The target is the molybdenum ABC transporter ATP-binding protein from Thauera, possibly a single domain of it.

Target sequence: MSQPELPPTVSSPNHTGTLQQAFPLAAIVHSGAEAVDELLARFALDLRASGWQVRGVVQCSCGPDKADIALVDVDSGQRFALFQQLGPGSTSCSLDPAGVTAASVSLRDAFESTTDLAVANRFGALEASGRGLAAEMLALMSEGVPLLTVVNHTYLPQWRSFSGGYGVELQASRQVLDEWFARIQHGRRGA

Starting minibinder, 65 residues: MSDKEIKKLIKEFVKENKDEFKEYGGDADFLKKKFEEFFEKNGISEKNPMFDYAVLLVEYTFHYQ

All structures and binding outcomes here are computational estimates, and none has been measured.

## Design 1: E59L

The predicted verdict on E59L is detrimental. The mutation replaces an acidic side chain on binder helix 3 with a hydrophobic one. Neither this variant nor the starting design can be placed reliably on the target, so contacts cannot explain the decline. The starting design remains the baseline.

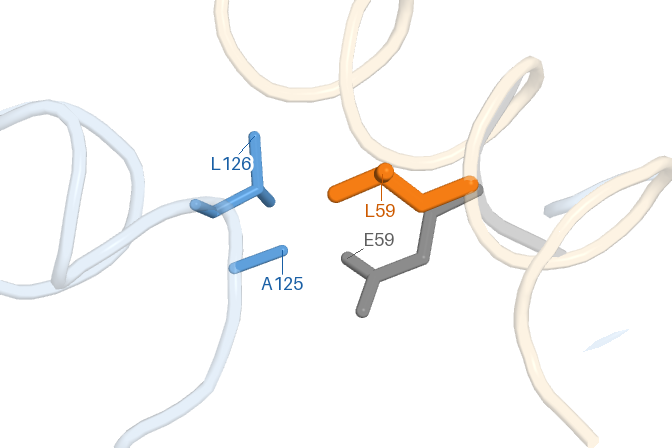
E59L near target A125 and L126, with the old binder laid onto the new pose, the old side chain gray, the new one orange and target residues blue. In every panel, a dashed line is a polar contact in that particular model; a bond that most other predictions lack is treated as absent in the text.

## Design 2: D52E

Following D52E, the target is expected to be bound about as well as by the baseline. Glutamate keeps the negative charge at this helix 3 position and extends it by one methylene. The binding mode stays uncertain, and D52 is retained.

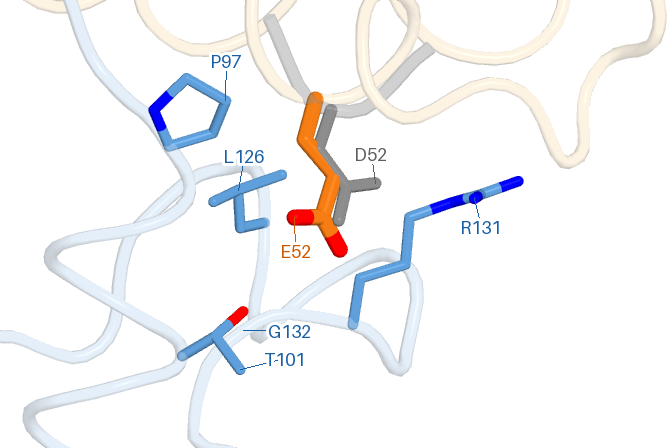
D52E with target P97, T101, L126, R131 and G132.

## Design 3: D52Y

Summary for D52Y: a predicted setback. The same position now loses its charge and gains an aromatic ring. Since glutamate is tolerated, either the lost charge or the added bulk could be responsible, but there is no dependable model of the complex to tell them apart. The mutation is dropped.

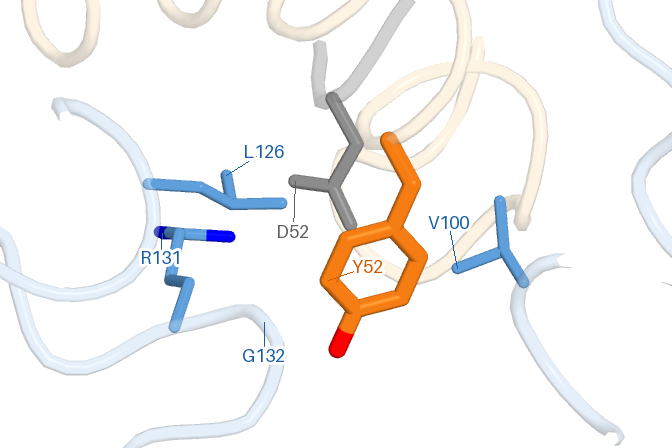
D52Y with target V100, L126, R131 and G132.

## Design 4: L56W

With L56W, the complex is predicted to form less readily. Tryptophan keeps this helix 3 position hydrophobic but needs much more room than leucine. Crowding is only a guess, because the binder's placement is unresolved with either residue. L56 stays.

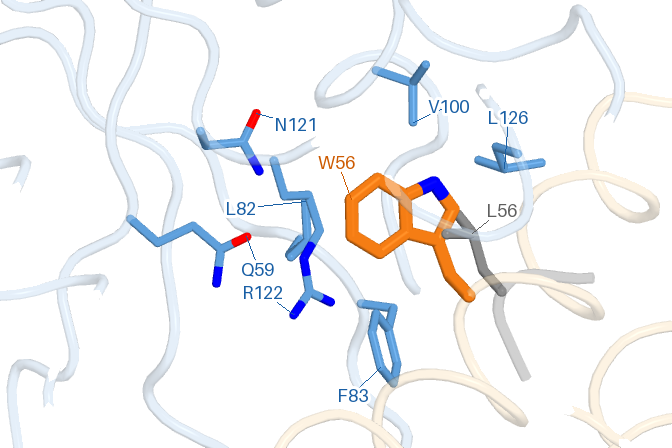
L56W among target L82, F83, V100, R122 and L126.

## Design 5: L57F

In the L57F variant, computed recognition of the target is essentially unchanged. The next leucine along helix 3 becomes aromatic while staying nonpolar. The binder still has no well-defined position on the target, and the baseline keeps L57.

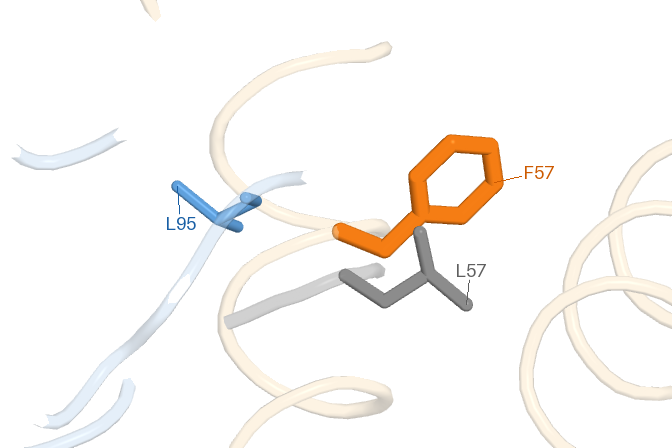
L57F beside target L95.

## Design 6: K32V

Applied to this binder, K32V is predicted to be strongly beneficial for binding. The complex now takes on a well-defined arrangement, in which V32 on helix 2 rests against target S129. A short, nonpolar side chain plausibly lets this helix lie close to the target, where a long, charged lysine would be hard to accommodate. The K32V variant becomes the baseline.

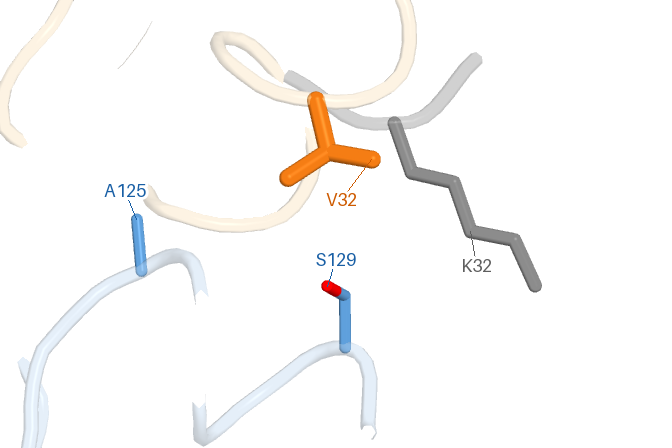
K32V with target A125 and S129.

## Design 7: Q65K

The computed verdict on Q65K is inconsequential. At the binder's C-terminus, glutamine only grazes target G32, while lysine makes fuller contact with it. A chain end is often mobile and exposed, which may be why neither the closer fit nor the added charge matters much. Q65 is retained.

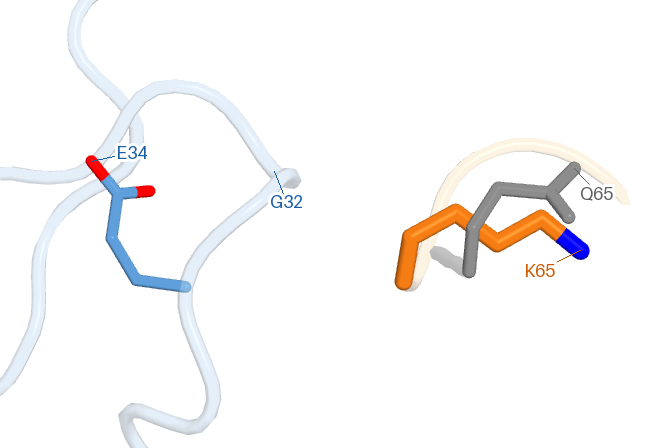
Q65K with target G32 and E34.

## Design 8: T61Y

Following T61Y, the target is expected to be bound less well than by the baseline. T61 on helix 3 lightly brushes target F83, T91 and C93, whereas tyrosine lies against target L86 instead. The new contact brings no net gain, perhaps because a small residue fits better beside this target loop. The mutation is dropped.

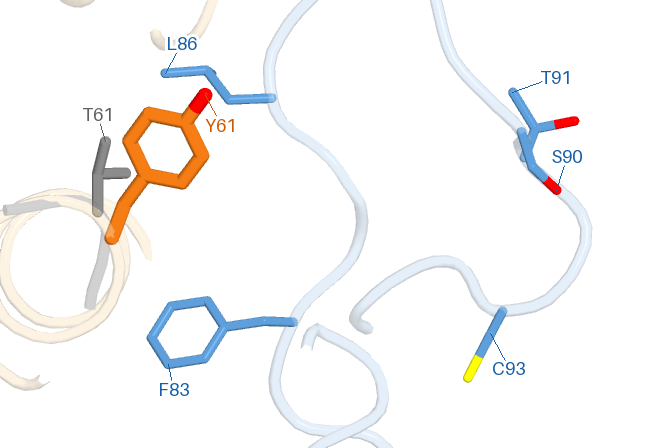
T61Y with target F83, L86, T91 and C93.

## Design 9: E59W

Summary for E59W: a large predicted setback. In the baseline, E59 forms a salt bridge with target R122, sits against target A125, and hydrogen bonds to the A125 backbone and to target Y155. With tryptophan, the binder can no longer be placed reliably. The bulky indole cannot accept hydrogen bonds as a carboxylate does, so the mutation probably removes a polar anchor. E59 stays.

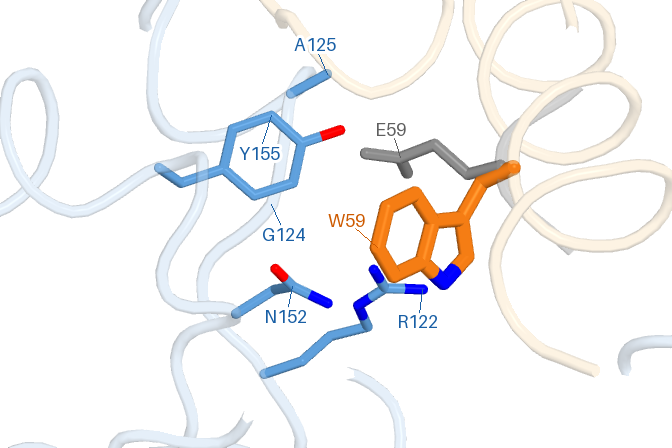
E59W, with the variant laid onto the earlier design's pose, near target R122, A125 and Y155.

## Design 10: K7Q

With K7Q, the complex is predicted to form more readily. K7 on helix 1 makes only glancing contact with target L95, while Q7 packs against target P97.

Other binder residues also engage this stretch of the target: K11 gains a hydrogen bond to S94, Y53 gains one to the backbone of L95, and L57 settles against L95. Binder Y60 loses its packing with target I69. The shorter, neutral glutamine may let helices 1 and 3 meet the target loop together, spreading the benefit beyond the mutated site. K7Q joins K32V in the baseline.

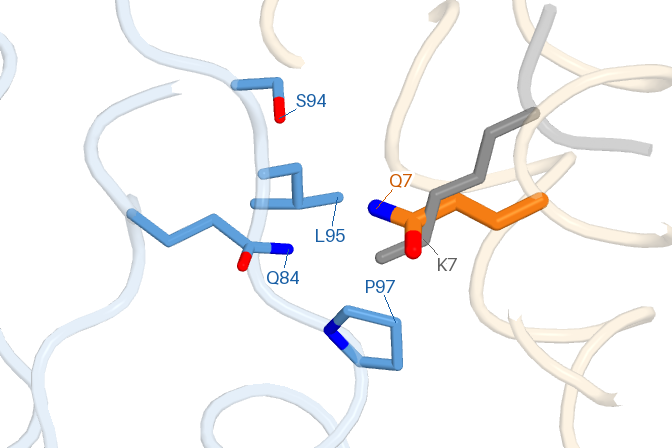
K7Q with target Q84, S94, L95 and P97.

## Design 11: E59L

In the E59L variant of the current baseline, modelled recognition of the target is far poorer. Leucine still touches target A125 but loses the hydrogen bonds to its backbone and to target Y155. Binder A28 also loses its packing with Y155, and binder Y64 gives up hydrogen bonds to target D37 and Q59.

A new hydrogen bond from binder D52 to the backbone of target G132, and packing of Y64 against target R122, do not make up for this. Both leucine and tryptophan fare badly here, suggesting that position 59 needs its polar group. The mutation is dropped.

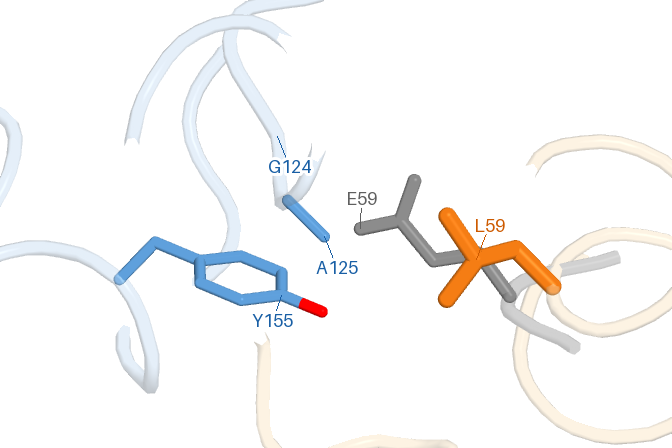
E59L with target G124, A125 and Y155.

## Design 12: A28F

Applied to this baseline, A28F is predicted to be strongly detrimental to binding. A28 on helix 2 nestles against target A125 and Y155. Phenylalanine keeps both partners and also reaches target A128 and Q158, but the backbone of binder E46 loses its hydrogen bond to target R131. Although the ring touches more of the target, it may act as a wedge in a space suited to a methyl group. A28 stays.

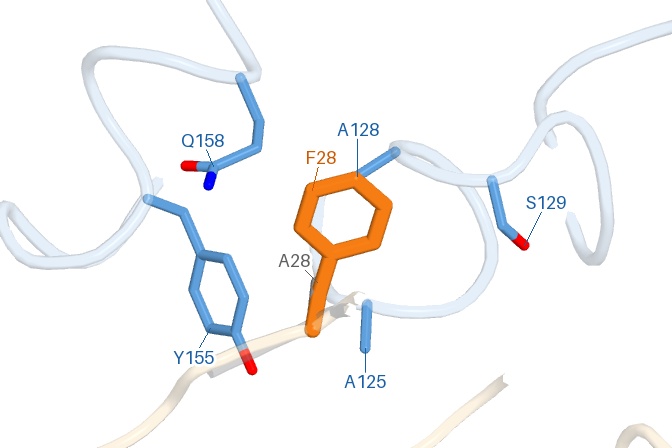
A28F with target A125, A128, Y155 and Q158.

## Design 13: G26M

The predicted verdict on G26M is beneficial. G26, in the loop before helix 2, hydrogen bonds through its backbone to target Y155. Methionine preserves that bond and adds packing against target N152, T154 and Y155. Its flexible side chain appears to cover surface that glycine leaves unused, without disturbing the rest of the interface. G26M is carried forward with K7Q and K32V.

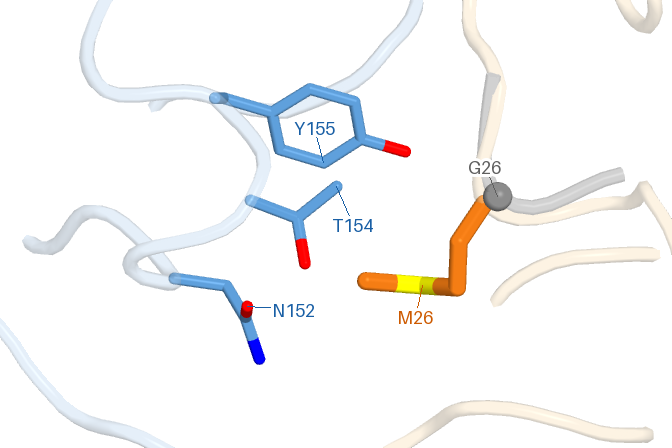
G26M with target N152, T154 and Y155.

## Design 14: Y60Q

Following Y60Q, binding is expected to be weaker than in the baseline. Y60 on helix 3 lies against target Q59, L82 and F83, hydrogen bonds to Q59, and bonds through its backbone to target K66. Glutamine packs with target I69 and F83 and makes neither bond.

Binder Y64 gains contact with target R122, but binder Q7 loses its packing with target P97, and binder K11 and Y53 lose their hydrogen bonds to target S94 and L95. The aromatic ring may therefore help seat the binder along that loop as well. Y60 is retained.

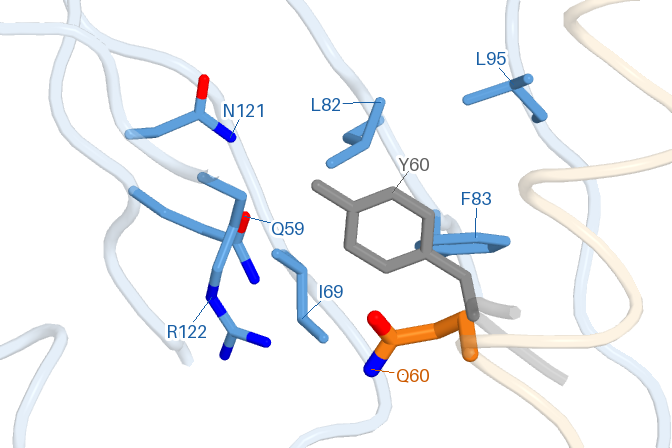
Y60Q with target Q59, I69, L82 and F83.

## Design 15: Y60R

Summary for Y60R: a computed setback. Arginine trades the tyrosine's contacts for a hydrogen bond to the backbone of target A67 and packing with target I69, and the binder moves on the target.

Binder K11 switches its hydrogen bond from target S94 to the backbone of C93. Binder L57 and Y64 pick up target F83 and H30, respectively, while binder Q7 and M50 both lose their packing with target P97. As with glutamine, a flexible polar side chain seems a poor substitute for the ring. The baseline is unchanged.

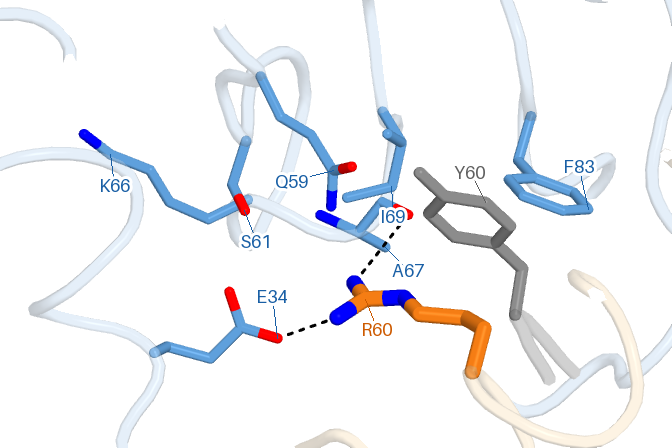
Y60R with target Q59, K66, A67, I69 and F83.

## Design 16: L31R

With L31R, the complex is predicted to form far less readily. L31 on helix 2 only skims target A125, yet the arginine variant has no reliable binding mode. So slight a contact does not explain the loss. Leucine may support the binder's own helical packing, or the site may be unable to house a long, charged group. L31 stays.

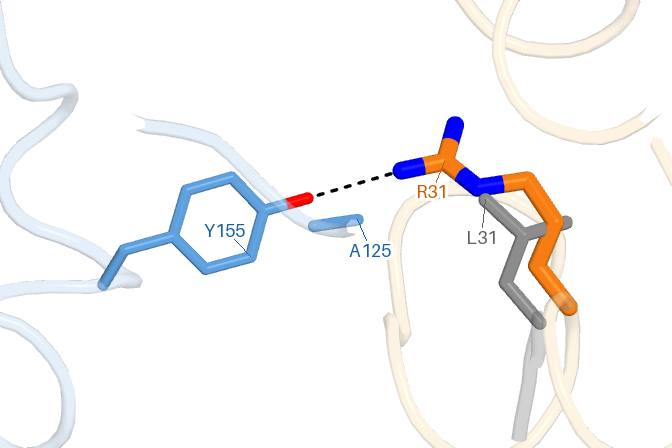
L31R with target A125 and Y155.

## Design 17: A28L

In the A28L variant, predicted recognition of the target is poorer. Leucine keeps alanine's contact with target A125 and adds A128 and Q158, but loses Y155. Binder E59 gains a salt bridge with target R122 while losing its hydrogen bond to the A125 backbone. The salt bridge from binder E36 to target R131 also goes, as does the packing of binder L56 against R122.

The penalty is milder than for phenylalanine, though on a different baseline, and both results suggest that bulk here disturbs contacts elsewhere. The mutation is dropped.

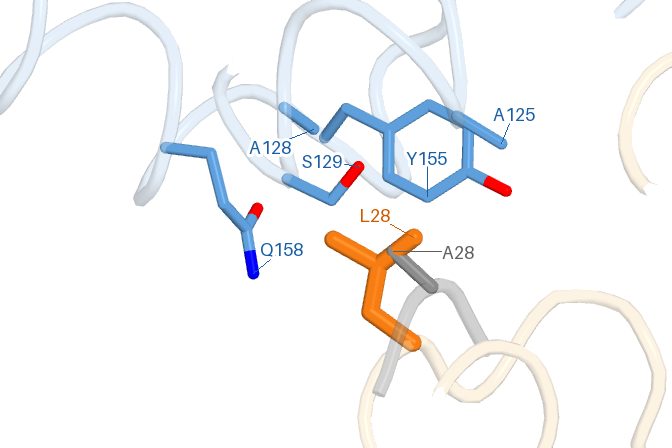
A28L with target A125, A128, Y155 and Q158.

## The best design and what the target favors

Design 13, K7Q+G26M+K32V, ranks highest in the series. Its interface is confidently modelled, and it is predicted to bind far better than the starting design.

Final sequence: MSDKEIQKLIKEFVKENKDEFKEYGMDADFLVKKFEEFFEKNGISEKNPMFDYAVLLVEYTFHYQ

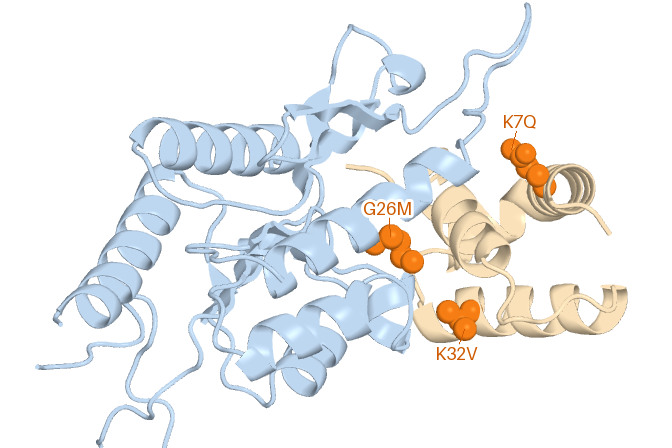
The whole final complex, with the target pale blue, the binder pale orange and the side chains of K7Q+G26M+K32V as orange spheres.

The predictions favor a binder whose helix 3 carries the center of the interface. Position 59 is best served by glutamate, which hydrogen bonds to the target's A125 backbone and Y155. Position 60 favors tyrosine, which combines packing against target L82 and F83 with a hydrogen bond to target Q59. Along the same helix, D52, V55 and L56 cover target L126, while M50, Y53 and L57 meet the target stretch from L95 to P97.

Around that center, the models prefer compact, nonpolar valine at 32 against target S129 and R131, neutral glutamine at 7 beside target L95 and P97, and methionine at 26 over target N152, T154 and Y155. Binder E36 and E46 form salt bridges with target R131, and binder Y64 hydrogen bonds to target D37 and Q59, although no mutation tests these directly. Position 65 accepts glutamine or lysine.

The predictions argue against bulky replacements for A28 or T61, lysine at 7 or 32, arginine at 31, hydrophobic residues at 59, and flexible polar residues at 60. Large aromatics at 52 and 56 are also disfavored, though only tested before the binding mode was defined. Added packing appears to help where it leaves the surrounding hydrogen bonds and salt bridges in place.